Mutating a minibinder against oxaloacetate decarboxylase

Our starting design is a minibinder of 63 residues that sits against oxaloacetate decarboxylase from Betaproteobacteria, using its second helix, its third helix and the loop between them. Every structure and outcome here is a computed prediction, not a measurement, and real binding may differ.

Target sequence: MQRLALVESWDLTRAHTMTRPRSASDYPAHDTQQACAIREVLTDSICHTPATVFDAVSARIATEVGFRTGILAGSIASHVQLAAPDWIVLTLSELAQCVRTICRASPISLVVDADHGFGNPLNVVRTVEELEHAGAQGITIEDTALPAAFGSHGKEFLISRAEAKAKMRAALHARSKPQTVIVGRTSCLRIEGLEETIYRLQSFEQCGVDALMVIGLQDESQLAAIARATELPLFCGPVPASLNAERLAAHRVRWRITGHHAYAIAMQALYQAYAELHKRGSTADYTLAQASATDLQRWMRGESFAHMQQAFMQDSQGEAA

Starting design: MLTPEERYDRINRRALASDNEYLRDAVQEFLISGNYLGASEEQEAEALRDRYGLSDEEIAEVF

Predicted starting complex, target first:
Amino acid sequence: MQRLALVESWDLTRAHTMTRPRSASDYPAHDTQQACAIREVLTDSICHTPATVFDAVSARIATEVGFRTGILAGSIASHVQLAAPDWIVLTLSELAQCVRTICRASPISLVVDADHGFGNPLNVVRTVEELEHAGAQGITIEDTALPAAFGSHGKEFLISRAEAKAKMRAALHARSKPQTVIVGRTSCLRIEGLEETIYRLQSFEQCGVDALMVIGLQDESQLAAIARATELPLFCGPVPASLNAERLAAHRVRWRITGHHAYAIAMQALYQAYAELHKRGSTADYTLAQASATDLQRWMRGESFAHMQQAFMQDSQGEAA
Amino acid sequence: MLTPEERYDRINRRALASDNEYLRDAVQEFLISGNYLGASEEQEAEALRDRYGLSDEEIAEVF
Repeated sequence: MQRLALVESWDLTRAHTMTRPRSASDYPAHDTQQACAIREVLTDSICHTPATVFDAVSARIATEVGFRTGILAGSIASHVQLAAPDWIVLTLSELAQCVRTICRASPISLVVDADHGFGNPLNVVRTVEELEHAGAQGITIEDTALPAAFGSHGKEFLISRAEAKAKMRAALHARSKPQTVIVGRTSCLRIEGLEETIYRLQSFEQCGVDALMVIGLQDESQLAAIARATELPLFCGPVPASLNAERLAAHRVRWRITGHHAYAIAMQALYQAYAELHKRGSTADYTLAQASATDLQRWMRGESFAHMQQAFMQDSQGEAA
Repeated sequence: MLTPEERYDRINRRALASDNEYLRDAVQEFLISGNYLGASEEQEAEALRDRYGLSDEEIAEVF
């Protein structure tokens, strides 16, 4: 029934409709629900958990499972694009390319970890322009001094209050689409403590960011103090088990990033498959289950491409001798 | 004495075996970031405590 409505609303034999980027409006029967943009998350009453996504295929799988929002973490982007640690060796252009491939292939509402904005506040302007153009619907900018100094071994330092505020203002200036969510992220809690964290979050809020993100929450008393001192929706990273989804939501947390275990699982599975092939010289008798051909075809948009092939190429088949 | 690589593998295995979701997620972020590379064991413990918020008991569980 739903597929019949989709077919009737679009004439797939019209080639000029196939040259435009696909959008939610290209699928009217499937699209009666408003796409969840990260904007819907901001006004919801529950705490959402995104899928970690890192390429077009992972985003399609996450969408099929039911995830409406995804997170492209800076560390995962560095791993996938460069096979490199999270030391700010990834360029903005490489990050934007990863965003573009994800957003072109999936309707997932993507939030992108843009680190410190790849430089000073002028670089933040460029970062927001590039990532928004690539299709990001949310962008986090943080007040960490990056790249880290040699020998710091993961110790973090903050930029000044003034520069952090300038970066938030720069991000908001650069936004050209009103739906793009700008997230003011602070690492301050474990560096300078709760009072400074509240000051910085209030400063970001006064700049007009859409959401606030706090890293390093240890207990509910910290969260409650932050929530009382601010009005915007809150995002967080990993939190202690005492801060379950219900308690997070009660303090206006709307989005919680978890560990990127799915990525680590996929990498281990790849290693095991290669090790078995290398040891045996044969593809027989793999120990891990494989995705079915039907699943792979579905994730690769096989039916859609086959339909487009018929729509645009069928007439040329009668010409050969 | 464990090599650094053997120590990181032990930390990861112990974290994954834990019922504590926060411990698993924090250790994973620590290891995925690569910020432990070139660090002493003491610096690793300091990072887990100060940046990732693990308690002394949680650190002892994985070390």

Along the binder's second helix, Glu21 forms a salt bridge with target Arg256, and Tyr22 lies against target Pro238, Val239 and Pro240. Binder Asp25 and Gln28 hydrogen bond to the target stretch from Gly259 to His261, while binder Ile32 and Ser33 meet target His79 and Asp86, respectively. In the binder's loop, Asn35 and Leu37 contact target Trp87. Farther along, binder Ala39 and Gln43 rest on target His153, and binder Arg51 reaches target Gly154 and Glu156.

Each round mutates the binder and is compared with the working design, meaning the best one so far.

Does a variant with Q28Y and E46Y bind less well than the starting design? Yes, it is predicted to bind less well, and we keep the original. Binder Gln28 had hydrogen bonds to target His260 and His261, whereas Glu46, on the binder's third helix, only grazed target Lys155. The variant cannot be placed reliably, so its contacts are unknown. Trading a bonded amide for a bulky ring may be the cause, but the two mutations cannot be separated.

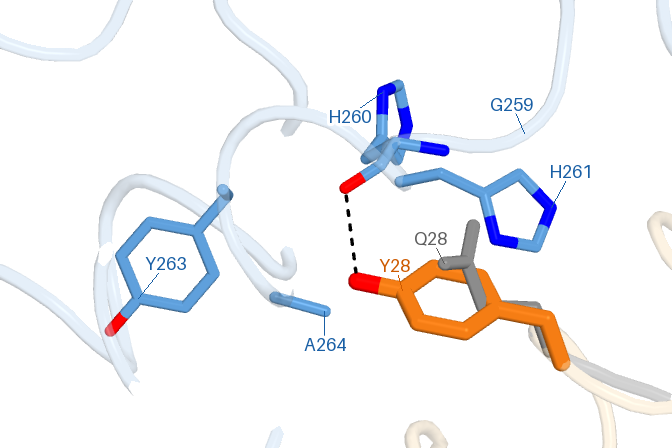
Binder mutation Q28Y near target Gly259, His260 and His261, with the old side chain gray, the new one orange and target residues blue. Each close-up shows one of several predicted models, with close polar atoms joined by dashes; the description keeps to bonds found in a majority of the models.

Do D25E, G34W and R51Q together reduce affinity? Yes, predicted affinity drops sharply, and the mutations are set aside. Binder Asp25 had hydrogen bonds to target Gly259 and His261, and binder Arg51 had a salt bridge to target Glu156. Gly34, in the binder's loop, brushed target Pro85 and Trp87. No trustworthy arrangement emerges for the variant. The longer acid, the lost positive charge or a large ring in place of flexible glycine could each contribute.

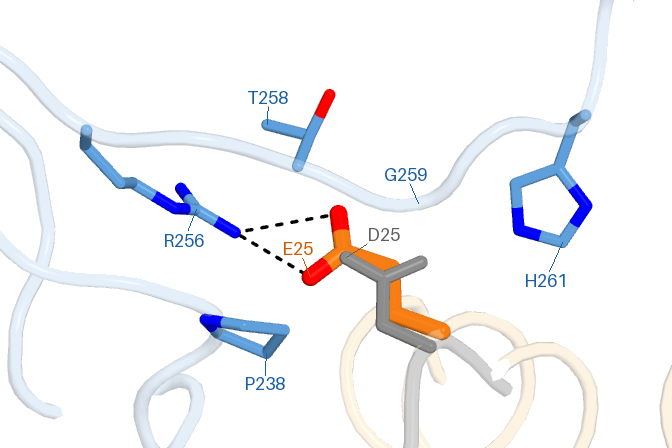
Binder mutation D25E with target Pro238, Thr258, Gly259 and His261.

Should we worry that Y22F and A39L might wreck binding? No, they are predicted to enhance it greatly, and this becomes the working design. Binder Phe22 covers target Pro238, Val239 and Pro240 as tyrosine did, and Leu39, in the binder's loop, takes alanine's place against target His153. Binder Gln43 gains a hydrogen bond to that histidine, while binder Asn35 loses contact with target Gly154. A ring without a hydroxyl may better suit the nonpolar proline and valine patch, and leucine offers more surface than alanine, though neither mutation can claim the gain alone.

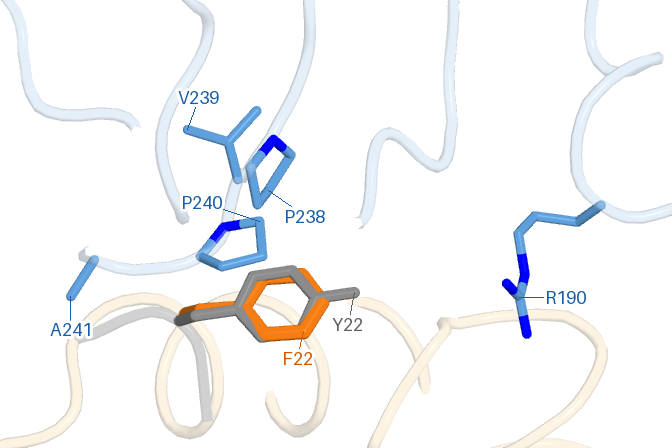
Binder mutation Y22F with target Pro238, Val239 and Pro240.

Does binding rise after E21H? No, it is predicted to fall, so glutamate stays. Binder Glu21 paired with target Arg256, but histidine finds no lasting partner, and binder Arg51 also loses its hydrogen bond to the backbone of target Gly154. Histidine is mostly neutral, which probably makes it a poor substitute for an acid facing a positive arginine.

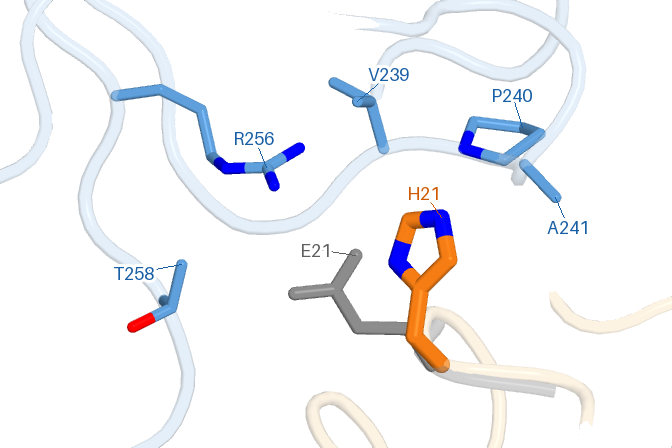
Binder mutation E21H with target Arg256, Thr258 and Val239.

Does the R49P variant bind less well than the working design? Yes, its modelled binding is weaker, and it is dropped. Binder Arg49, in the third helix, used its backbone to hydrogen bond with target Arg190. Proline holds no stable contact, and the bond from binder Arg51 to target Gly154 disappears again. Proline lacks the backbone hydrogen that helps hold a helix together, so local distortion could account for both losses.

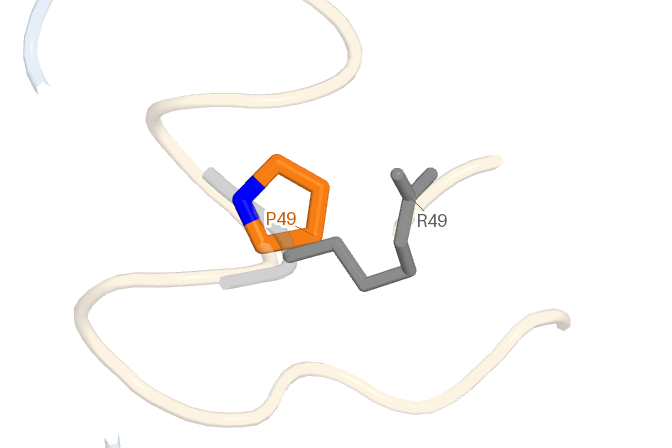
Binder mutation R49P, with no target residue near enough to be drawn.

Is affinity reduced by F22S, E29M and R51I? Yes, computed affinity decreases, and the working design stands. Binder Ser22 hydrogen bonds to the backbone of target Val239, but of the ring's former packing partners it keeps only Pro240. Binder Met29, on the second helix, lies against target Pro238, Gly259 and His260, where glutamate merely skimmed Pro238. Binder Ile51 gives up the salt bridge to target Glu156 and the bond to Gly154, and binder Gln28 loses its bonds to the target backbone. The new contacts apparently do not repay these losses.

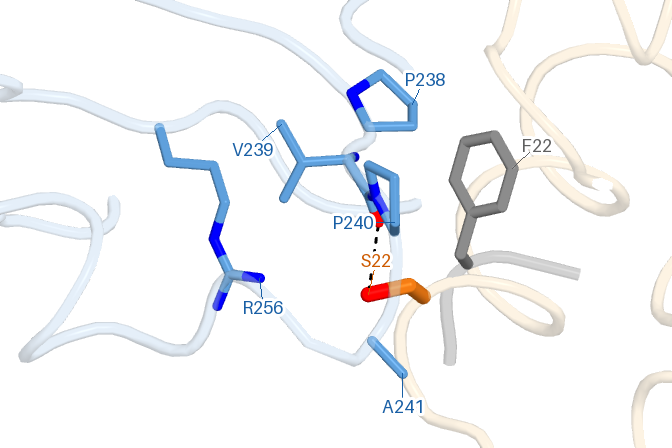
Binder mutation F22S with target Pro238, Val239 and Pro240.

Is there reason to fear that L39I will spoil binding? No, predicted binding is about the same, and we stay with leucine. At this binder loop position, both side chains lean on target His153. They are equal in size and both nonpolar, so this contact seems indifferent to where the side chain branches.

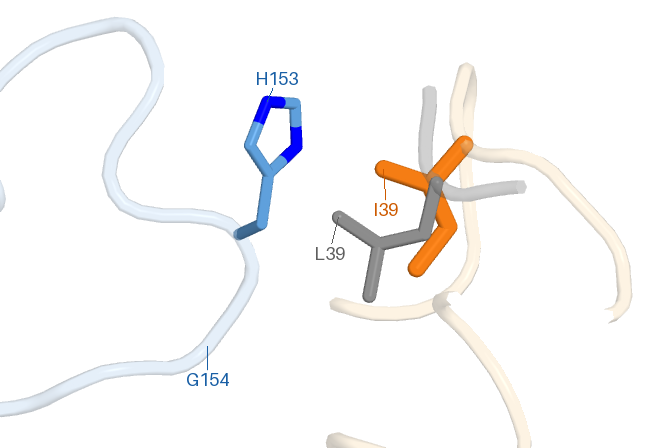
Binder mutation L39I with target His153 and Gly154.

Will binding rise with F22H? No, it is predicted to fall steeply, so phenylalanine stays. Binder His22 still covers target Pro238, Val239 and Pro240, and even adds a hydrogen bond to the Val239 backbone, although binder Asn35 loses its bond to target Trp87. These contacts hardly explain so large a fall. One possibility is that pulling a polar ring out of water onto a nonpolar patch costs more than the new bond returns.

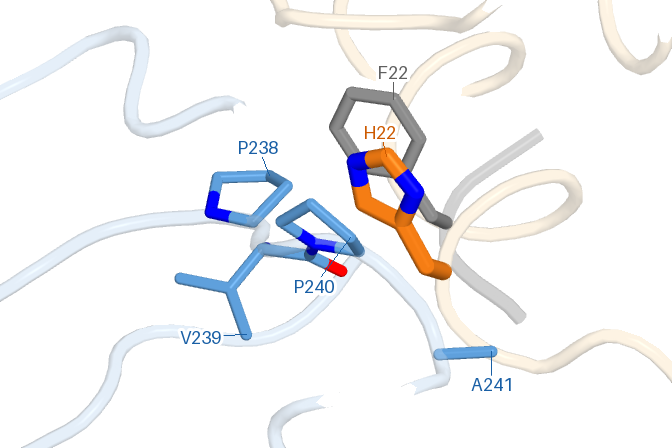
Binder mutation F22H with target Pro238, Val239, Pro240 and Ala241.

Does the Q28N variant hold the target less well? No, it is predicted to bind better, and Asn28 enters the working design. On the binder's second helix, the shorter amide keeps glutamine's hydrogen bond to the backbone of target His260 and gives up those to His261. It now fits against target Gly259 as well as both histidines. Elsewhere, binder Leu39 gains contact with target Gly154 as binder Arg51 loses its bond there. A closer fit seems to matter more here than extra hydrogen bonds.

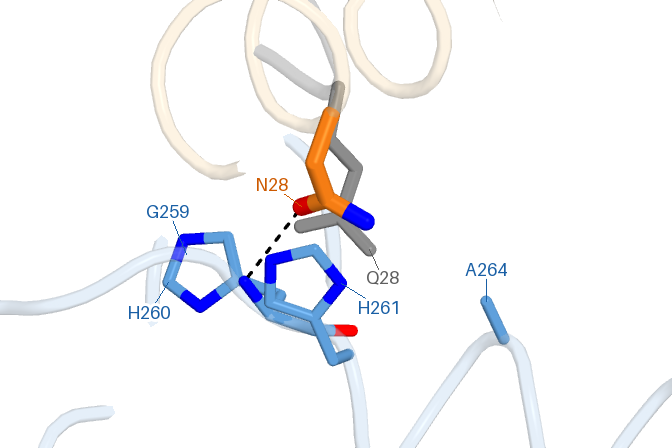
Binder mutation Q28N with target Gly259, His260 and His261.

Does Q43E lower affinity? No, predicted affinity is roughly steady, and the mutation is not adopted in this round. From the binder's third helix, glutamate touches and hydrogen bonds to target His153 just as glutamine did. The two have nearly the same shape and both can accept a hydrogen bond, so the added charge appears to make little difference.

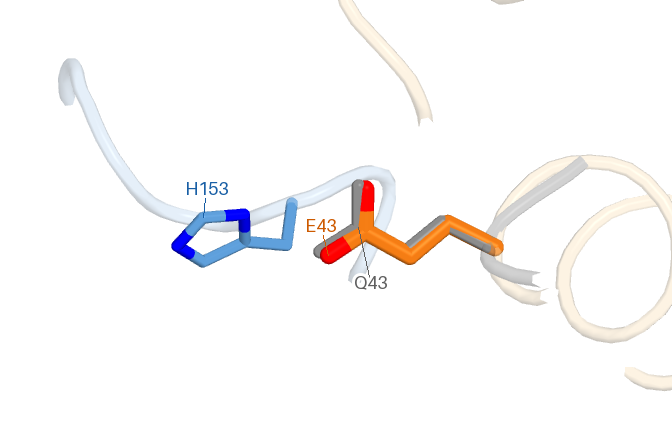
Binder mutation Q43E with target His153.

Should we be concerned about combining A26V, Y36H and Q43E? No, binding is expected to improve, and all three join the working design. Binder Val26, on the second helix, just reaches target Pro238, where alanine had no consistent contact. Binder loop position 36 has no lasting target contact as either tyrosine or histidine. Binder Glu43 keeps glutamine's contacts with target His153, and binder Arg51 regains its bond to target Gly154. Since Q43E alone changed little, the gain presumably involves one or both of the other mutations, though their own contacts do not explain it.

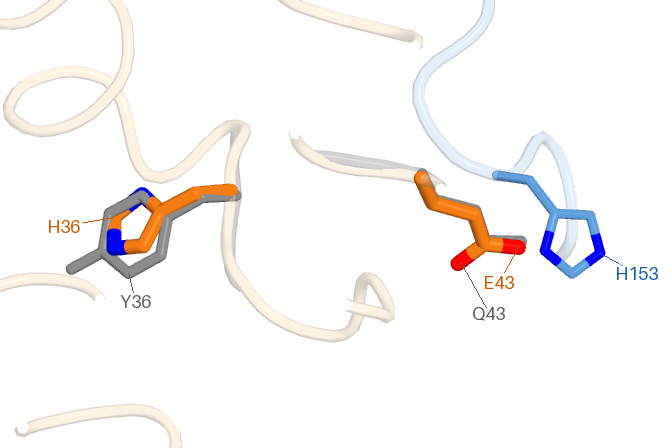
Binder mutations Q43E and Y36H with target His153.

Does binding go up after N28Y and R49D? No, modelled binding falls a long way, and neither is kept. Binder Tyr28 still touches target His260 and His261, but leaves Gly259 and bonds to the backbone of Ala264 instead of His260. Binder Asp25 and Ile32 lose their packing against target Thr258 and His79, respectively. Binder Asp49 keeps the backbone bond to target Arg190 and adds a salt bridge to it. That pairing looks favorable, so we might suspect the large ring of displacing the second helix, although the mutations are not tested apart.

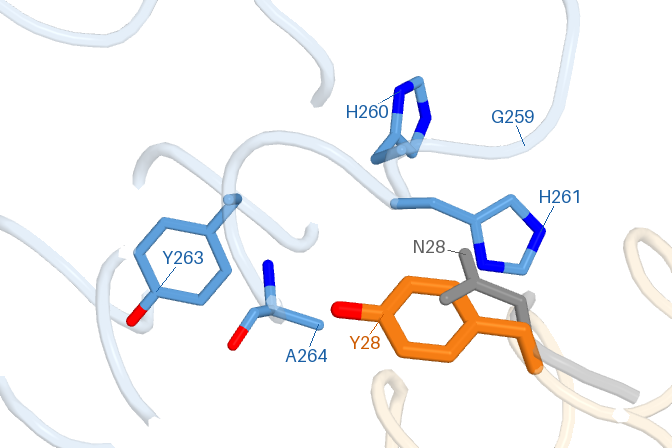
Binder mutation N28Y with target Gly259, His260, His261 and Ala264.

Does a variant carrying F22L, S33A and R51M bind less well? Yes, far less well by prediction, and the working design is unchanged. Binder Leu22 meets the same target patch as phenylalanine, and binder Ala33 preserves serine's bond to target Asp86, which runs between backbones. Binder Met51 lies against target Gly154 and Glu156, and its backbone bonds to Arg190, but arginine's salt bridge and its bond to Gly154 are gone. Binder Leu39 also slips off that glycine. The lost charge is a plausible cause, as is the loss of a flat ring at position 22.

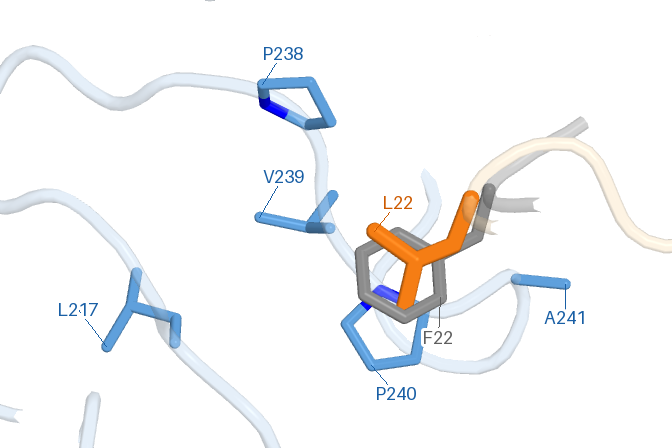
Binder mutation F22L with target Leu217, Pro238, Val239 and Pro240.

Do F22W, G34F and R51A cost the binder affinity? Yes, computed affinity decreases greatly, and we discard them. Binder Phe22 had covered target Pro238 to Pro240, binder Gly34 had lightly touched target Pro85 and Trp87, and binder Arg51 had paired with target Glu156. The variant's placement is too uncertain to show what replaces these contacts. The larger rings may crowd the interface, and alanine cannot form a salt bridge.

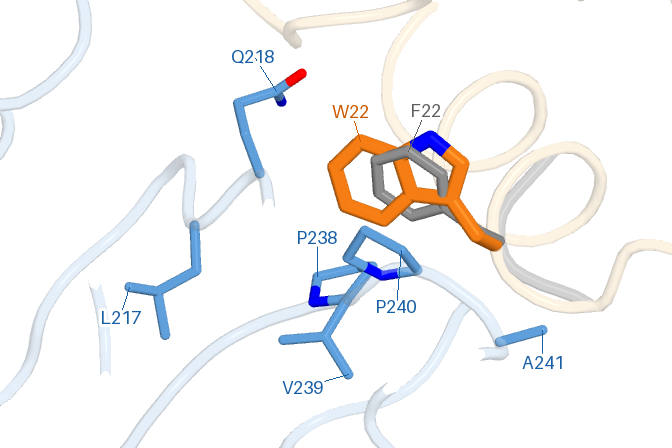
Binder mutation F22W with target Gln218, Pro238, Val239 and Pro240.

Ought we to worry about E21P, F22E and N28F? Yes, binding is predicted to worsen severely, and none is carried forward. All three lie on the binder's second helix, where they replace the acid paired with target Arg256, the ring on target Pro238 to Pro240, and the amide bonded to target His260. With no dependable model of this complex, we can only infer that a proline in the helix, a charge on a nonpolar patch and a bulky ring at position 28 may each do harm.

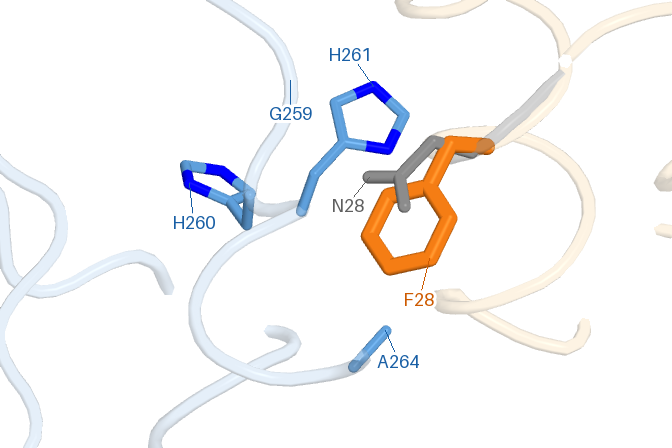
Binder mutation N28F with target Gly259, His260, His261 and Ala264.

The best design overall is therefore the one from the eleventh round, carrying Y22F, A26V, Q28N, Y36H, A39L and Q43E. It is predicted to bind far better than the starting design, and its interface is modelled with confidence.

Final design: MLTPEERYDRINRRALASDNEFLRDVVNEFLISGNHLGLSEEEEAEALRDRYGLSDEEIAEVF

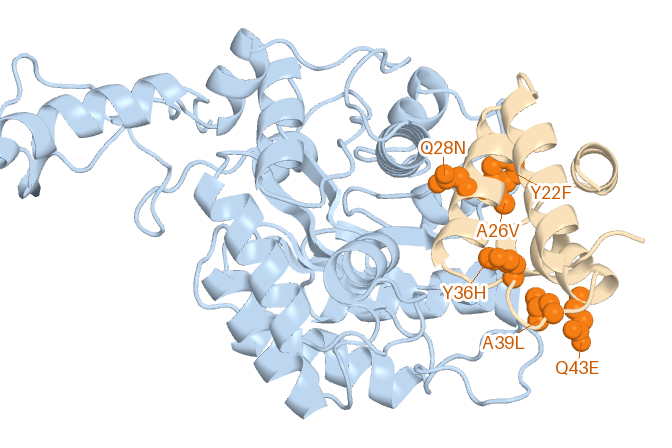
The whole final complex, with the target pale blue, the binder pale orange and the side chains that differ from the start as orange spheres.

So what does this target want from a binder? On the second helix, the predictions favor an acid at position 21 facing target Arg256, phenylalanine at 22 on target Pro238 to Pro240, and a compact asparagine at 28 against target Gly259 to His261. Binder Asp25, Ile32, Ser33 and Leu37 also carry the interface, though none is tested alone. Around target His153, the predictions accept leucine or isoleucine at binder position 39 and glutamine or glutamate at 43. They also favor keeping binder Arg51 opposite target Glu156, since every variant replacing it fares worse, although always alongside other mutations.

The predictions argue against polar replacements for binder Phe22, against proline in the contacting helices and, less certainly, against large rings at binder positions 28 and 34. An added hydrogen bond or salt bridge is no guarantee of better predicted binding, so judge each one by what the binder gives up to make it.